# Reading a Minibinder's Interface with ClpS

A methionine at the start of a helix, just past a short loop, marks this site on the ATP-dependent Clp protease adapter protein ClpS. Nonpolar side chains lie around it, mixed with charged and polar ones. The binder is a 74-residue minibinder.

Target sequence: MTEVSPSLSPKFAVLTRSGSGKTARPARAGDERDEPLRLPDRSSTALLERQEARTKPPPLYQVLLLNDDFTPMEFVVVVLQKFFMMDLEKATQVMLRVHREGRGVCGVYTRDIAATKVELVSSFARMHQHPLQCVMEEA

Starting binder: QPDEDELTKGMLDNAEVRARFKEDLVEIAGGNERTMRNAVSFARWFARGRPSPKAEELKEEIIEALERRYRAAQ

Modelled complex:
Amino acid sequence: MTEVSPSLSPKFAVLTRSGSGKTARPARAGDERDEPLRLPDRSSTALLERQEARTKPPPLYQVLLLNDDFTPMEFVVVVLQKFFMMDLEKATQVMLRVHREGRGVCGVYTRDIAATKVELVSSFARMHQHPLQCVMEEA
Amino acid sequence: QPDEDELTKGMLDNAEVRARFKEDLVEIAGGNERTMRNAVSFARWFARGRPSPKAEELKEEIIEALERRYRAAQ
């Protein structure tokens, strides 16, 4: 902050312009502090229509199981049936893929759903004392 | 869509489905003792979930194929 610019003009009444900028809570200002959000137009309807008209789909995430040498094959099948809605044949195929390729895709979801799946599967595995790892990555 | 019992019945009664299932397990075991034991445990689990003479036969076929693959890899 080179407030000193060449002339410490006190007439910069805006001297405090950044003082309150720590509006600590602009939800989206996590990384761009007080970056001036493009102030919404005076018409909130137009703003809402623009947001709705931006139909960019949210990113999707795939949920994966990782292979390990200690989790029983049947436990992996049960996880796939219970949390990913697979029947026995499909769950078995995915389990075999996890072993063959080191990892296997269980499903593709929006971020919040994928994170919930990871949490539920990880908690279930720990409750049964298995080291099975479940992760997510942008698809 | 068929319920789980119908699909399991196909694994016991459909020769192509059964052969593919067995071959996949053998391939993954690959002659490694740890993976063979894991696959044997899975075969036993499958048979316990649906006890029948056919399920017991499939279990024994899988275990025998896994042991054969293991010995061939030694």

All structures and binding effects described here are computed predictions, not experimental findings. Each mutant is compared with the reference, meaning the best design so far, beginning with the starting binder. Substitutions are always in the binder.

## The early turns of helix 2

Problem: What happens with methionine in place of Ala39, in helix 2?

Solution: The mutant ranks far worse and is dropped. Ala39 rests against the target's Met73, whereas the mutant cannot be placed on the target with confidence. Alanine's methyl group probably fits a space too tight for a long side chain.

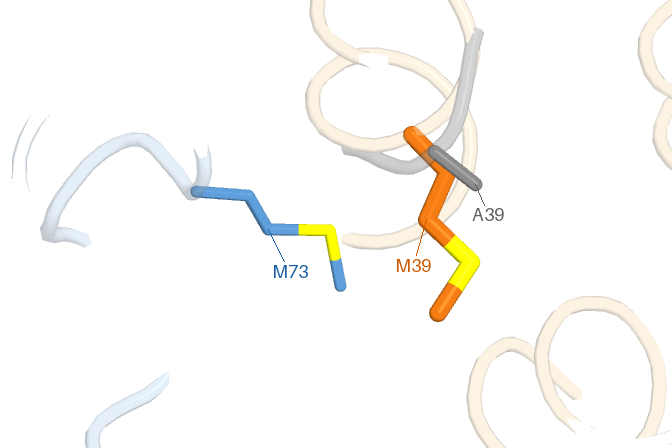
Methionine in place of Ala39 beside target Met73, with the old side chain gray, the new one orange and the target residue blue. Throughout, dashed lines are the polar contacts of just the one model drawn; only those that persist from model to model count as bonds in the text.

Problem: How does arginine in place of Thr35, one turn earlier, fare?

Solution: Predicted affinity increases greatly, and this mutant becomes the reference. Thr35 has no stable contact, while Arg35 just reaches the target's Asp69. A long, positive side chain plausibly suits this acidic loop residue, though so light a contact hardly explains the size of the gain.

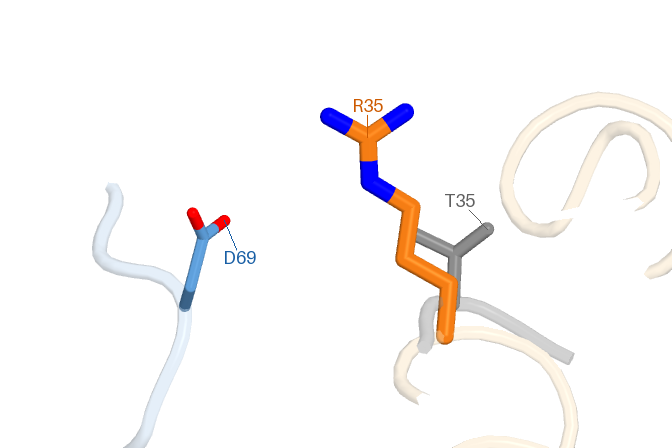
Arginine in place of Thr35, with target Asp69.

Problem: What is the effect of asparagine in place of the neighbouring Arg34?

Solution: The predicted effect is negative, so Arg34 stays. Arginine lies against the target's Asp69 and Phe70, and asparagine holds neither. That loss need not be the cause, since asparagine is also a poor helix former and may unsettle this turn.

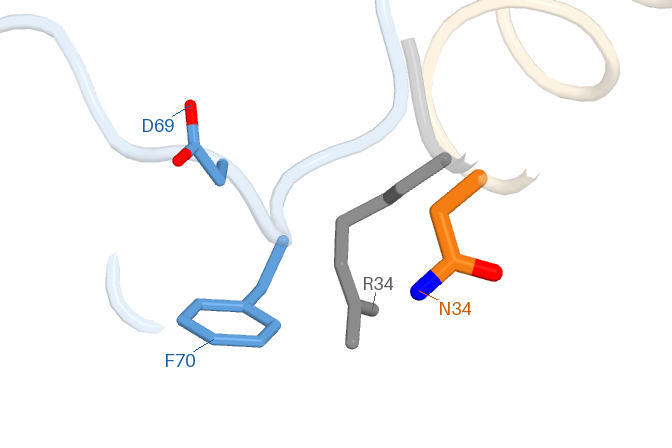
Asparagine in place of Arg34, with target Asp69 and Phe70.

## The aromatic face of helix 2

Problem: Farther along the helix, how does arginine in place of Trp45 compare?

Solution: It comes out far behind in the prediction and is set aside. Trp45 covers the target's Glu74, Val77 and Leu88, but arginine keeps only Glu74. The binder's Phe46 also loses target Leu88, although its Phe21 gains target Leu96. A charge complementary to Glu74 apparently cannot replace a broad ring over nonpolar side chains.

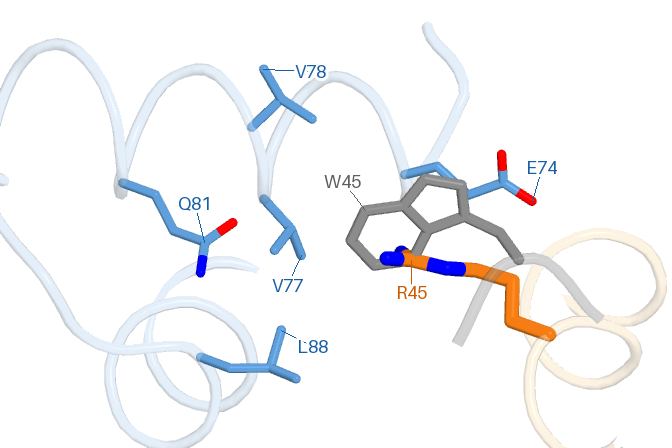
Arginine in place of Trp45, with target Glu74, Val77, Val78, Gln81 and Leu88.

Problem: What follows from aspartate in place of Phe46, the next residue?

Solution: Predicted affinity decreases sharply, and Phe46 is retained. Its ring sits against the target's Leu88, while the mutant has no reliable placement. Burying a carboxylate beside leucine would mean shedding water with no polar partner in return, a likely reason for the drop.

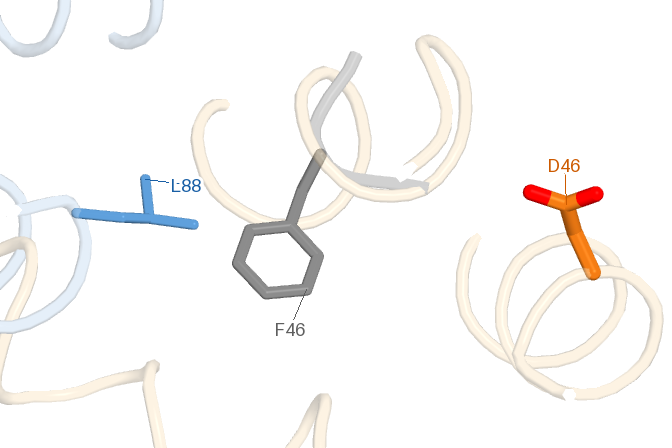
Aspartate in place of Phe46 near target Leu88, with the mutant laid onto the earlier design's pose.

Problem: Where does threonine in place of Phe42, in the middle of helix 2, rank?

Solution: It ranks far worse, leaving the reference unchanged. Phe42 nestles among the target's Met73, Glu74, Val77, Thr92 and Met95. With threonine, no convincing complex forms in the prediction. This short, partly polar side chain presumably cannot fill the largely nonpolar space the ring occupies.

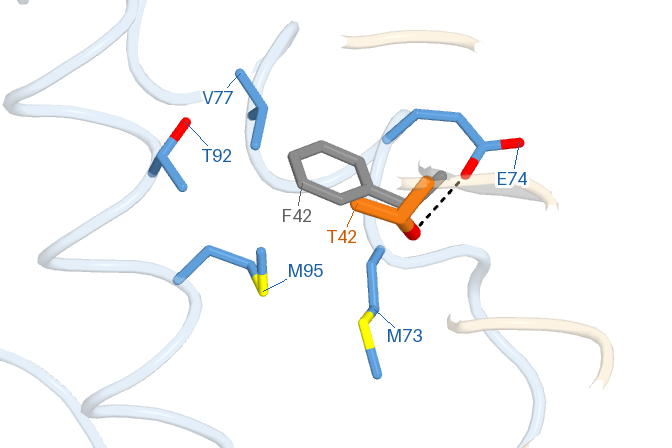
Threonine in place of Phe42, with target Met73, Glu74, Val77, Thr92 and Met95.

## Helices 1 and 2 together

Problem: What results from tyrosine in place of Leu25, in helix 1, together with leucine in place of Phe42?

Solution: The mutant is predicted to bind far more weakly, and neither substitution is kept. In the reference, Leu25 touches the target's Met73 and Leu96, and Phe42 shares Met73 with it. The mutant's position on the target is uncertain. Tyrosine may crowd this junction or leucine may underfill it, but the pair does not separate those effects.

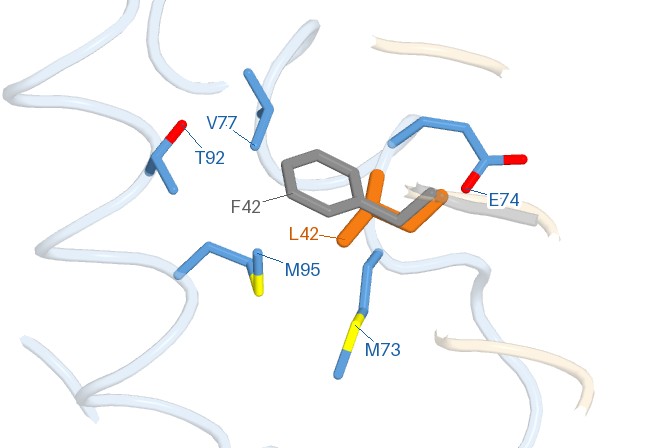
Leucine in place of Phe42, with the mutant laid onto the earlier design's pose beside target Met73, Glu74, Val77, Thr92 and Met95.

Problem: How does tryptophan in place of Leu25 perform alone?

Solution: The predicted effect is strongly negative, so Leu25 remains. Tryptophan keeps the target's Leu96 but loses Met73, while the binder's Phe21 picks up target Gln93. Both side chains are hydrophobic, which suggests that shape matters here: the bulky ring may not fit where leucine does.

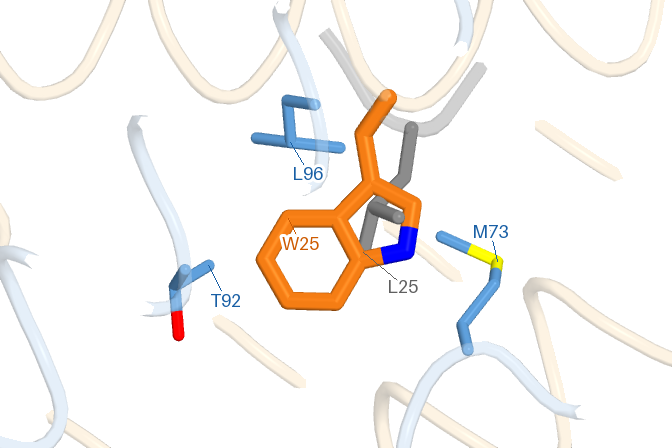
Tryptophan in place of Leu25, with target Met73, Thr92 and Leu96.

Problem: Back in helix 2, what does tyrosine in place of Arg34 do?

Solution: The ranking is about the same, and the reference stands. Tyrosine gives up arginine's contacts with the target's Asp69 and Phe70 and makes no lasting ones of its own. Those contacts therefore seem dispensable, and their loss alone does not explain the asparagine result.

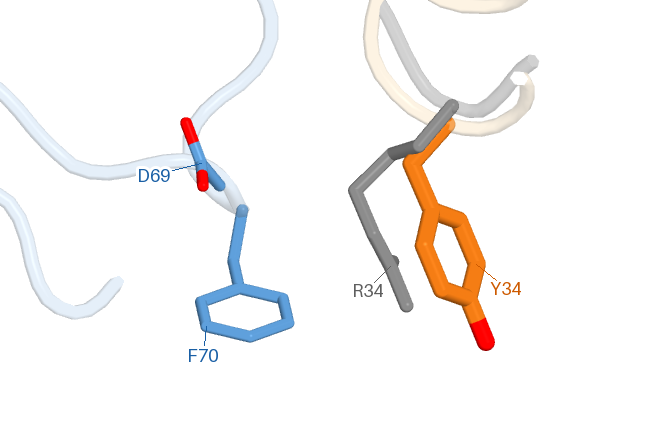
Tyrosine in place of Arg34, with target Asp69 and Phe70.

Problem: What comes of valine in place of Leu25, combined with methionine in place of Asn38 in helix 2?

Solution: This mutant comes out behind in the prediction and is not kept. The shorter valine loses the target's Met73 and only grazes Leu96. Asn38 hydrogen-bonds to the target backbone at Thr71 and Met73; methionine, lacking an amide, instead lies along the stretch from Asp69 to Met73. The binder's Phe42 also loses target Val77. Either substitution, or both, could be responsible.

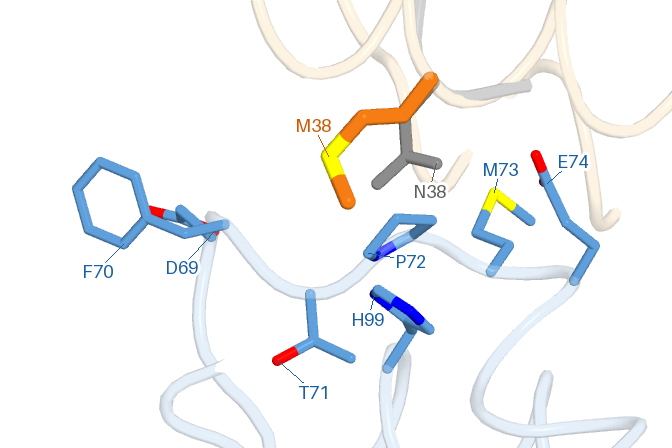
Methionine in place of Asn38, with target Asp69, Phe70, Thr71, Pro72, Met73, Glu74 and His99.

## The ends of helix 2

Problem: Where helix 2 gives way to a loop, how do glutamine in place of Gly49 and histidine in place of Arg50 fare together?

Solution: The mutant is predicted to bind more tightly, and both substitutions join Arg35 in the reference. Gly49 has no consistent contact, but Gln49 leans on the target's Leu88. Arg50 lies against that same leucine, which His50 merely brushes. The binder's Phe21 also gains target Leu96. Glutamine may add surface and steady the helix end, though neither substitution can be credited alone.

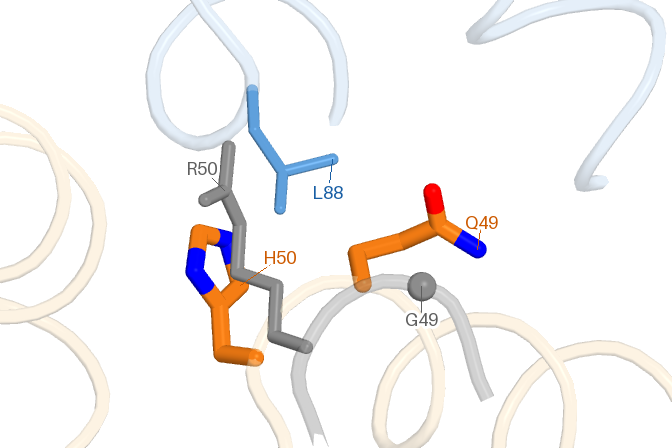
Glutamine in place of Gly49 and histidine in place of Arg50, with target Leu88.

Problem: At the other end of the helix, what happens with methionine in place of Arg34?

Solution: Predicted affinity is essentially unchanged, and Arg34 stays. Methionine preserves the contacts with the target's Asp69 and Phe70, so these apparently need no positive charge. The binder's Asn38 loses its hydrogen bonds to the backbone of target Thr71 and Met73, at no evident net cost.

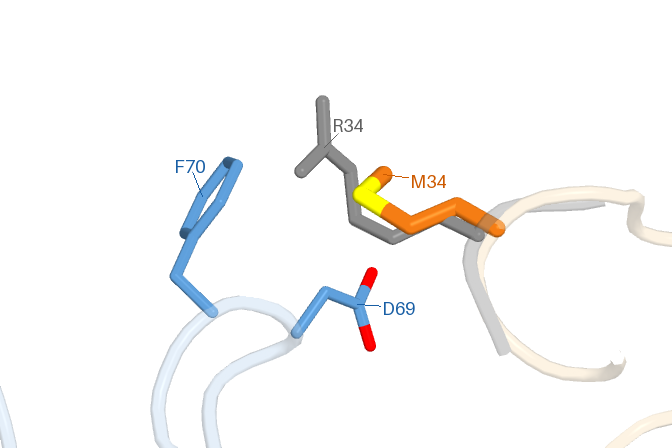
Methionine in place of Arg34, with target Asp69 and Phe70.

## The N-terminal loop and the helical face

Problem: What is the effect of aspartate in place of Gly10, in the N-terminal loop?

Solution: It comes out level in the prediction and is not adopted. Glycine makes no persistent contact, and aspartate only skims the target's Glu89. The like charges might repel, but a glancing encounter probably counts for little.

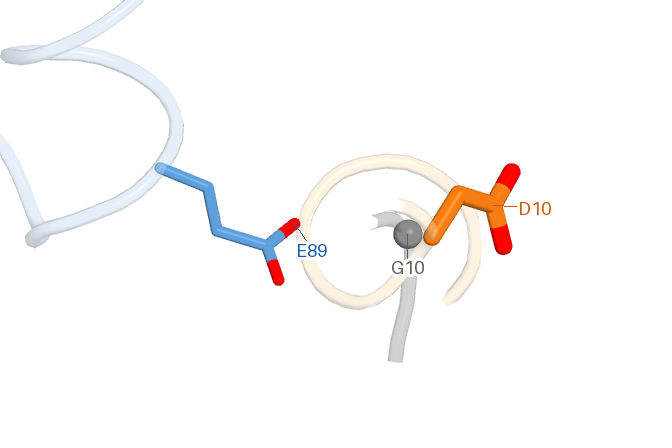
Aspartate in place of Gly10, with target Glu89.

Problem: How does a mutant rank with valine in place of Phe21, in helix 1, and lysine in place of Trp45, in helix 2?

Solution: It ranks far worse, so both aromatics remain. Phe21 meets the target's Thr92 and Leu96, which valine fails to hold. Lysine keeps target Glu74 but loses Val77 and Leu88. The binder's Gln49 also leaves target Leu88, while its Asn38 settles against target Met73. The pattern echoes arginine at position 45, but the share due to valine is unknown.

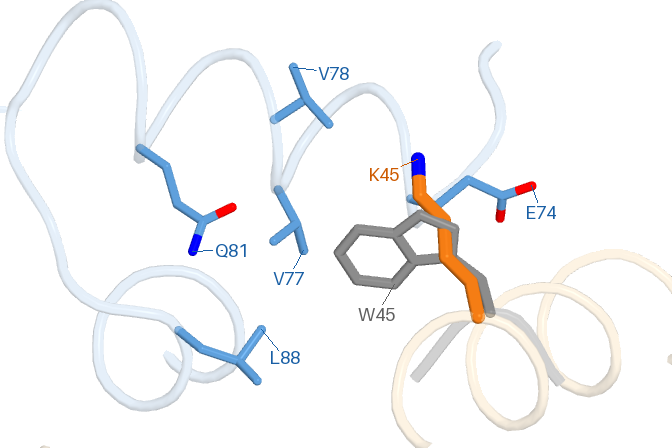
Lysine in place of Trp45, with target Glu74, Val77, Val78, Gln81 and Leu88.

Problem: In the N-terminal loop again, what does tyrosine in place of Leu7 do?

Solution: The predicted effect is neutral, and Leu7 is kept. Leucine touches the target's Asp87, whereas tyrosine finds no regular partner. A nonpolar side chain against an acidic one may contribute little to begin with.

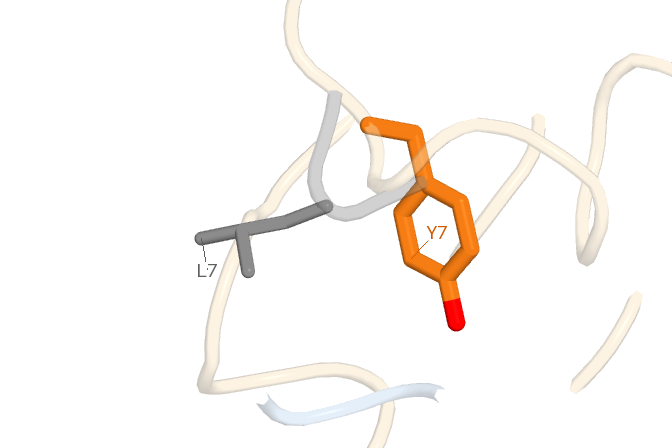
Tyrosine in place of Leu7, with the old binder laid onto the new pose and no target residue near enough to draw.

Problem: How does tyrosine in place of the adjacent Glu6 compare?

Solution: It comes out ahead in the prediction and becomes the reference. Glu6 has no stable contact, while Tyr6 rests on the target's Gln93 and forms a backbone hydrogen bond with it. The binder also shifts on the target. Its Asp3 gains a backbone hydrogen bond to target Arg97, and its Asp5 forms a salt bridge with target Lys90 and touches Gln93. Meanwhile, binder Met11 leaves target Glu89, and binder Asp24 leaves target Leu96. The gain may owe as much to this rearrangement as to the ring itself.

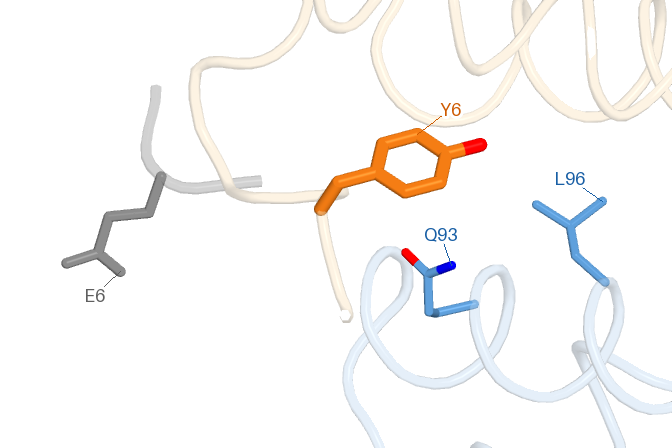
Tyrosine in place of Glu6 near target Gln93 and Leu96, with the old binder laid onto the new pose.

## The whole interface

The best design overall carries tyrosine in place of Glu6, arginine in place of Thr35, glutamine in place of Gly49 and histidine in place of Arg50. It ranks far better than the start, and its interface is predicted with confidence.

Final binder: QPDEDYLTKGMLDNAEVRARFKEDLVEIAGGNERRMRNAVSFARWFARQHPSPKAEELKEEIIEALERRYRAAQ

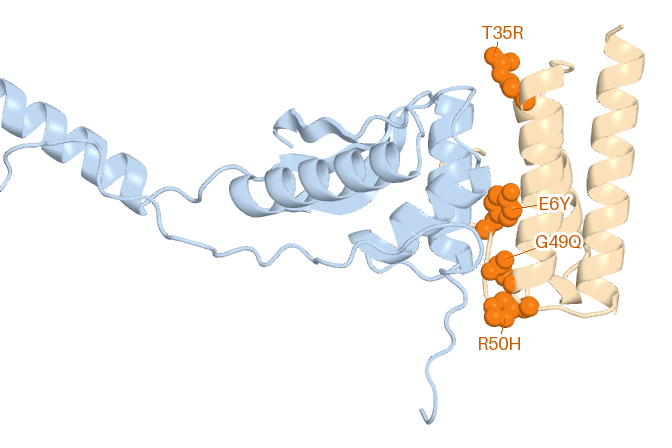
The final complex, with the target pale blue, the binder pale orange and the side chains that differ from the start as orange spheres.

The predictions favor a closely fitted nonpolar core. On helix 2, that means an aromatic Phe42 among the target's Met73, Val77, Thr92 and Met95, a broad Trp45 over target Val77 and Leu88, and Phe46 against target Leu88 and Thr92. Beside target Met73, they favor a small Ala39 and a medium-sized Leu25. The binder's Phe21 and Asn38 also sit in the interface, though neither is varied alone.

Around that core, the predictions favor a positive side chain at binder position 35, where arginine forms a salt bridge with target Asp69 in the final model. They also favor the Gln49 and His50 pair near target Leu88, and Tyr6 beside target Gln93. Binder positions 7 and 10 tolerate the substitutions tried, and position 34 accepts tyrosine or methionine.

The changes to avoid, on these predictions, are extra bulk at binder positions 25 and 39, a small polar residue at 42, charged replacements for the rings at 45 and 46, and asparagine at 34.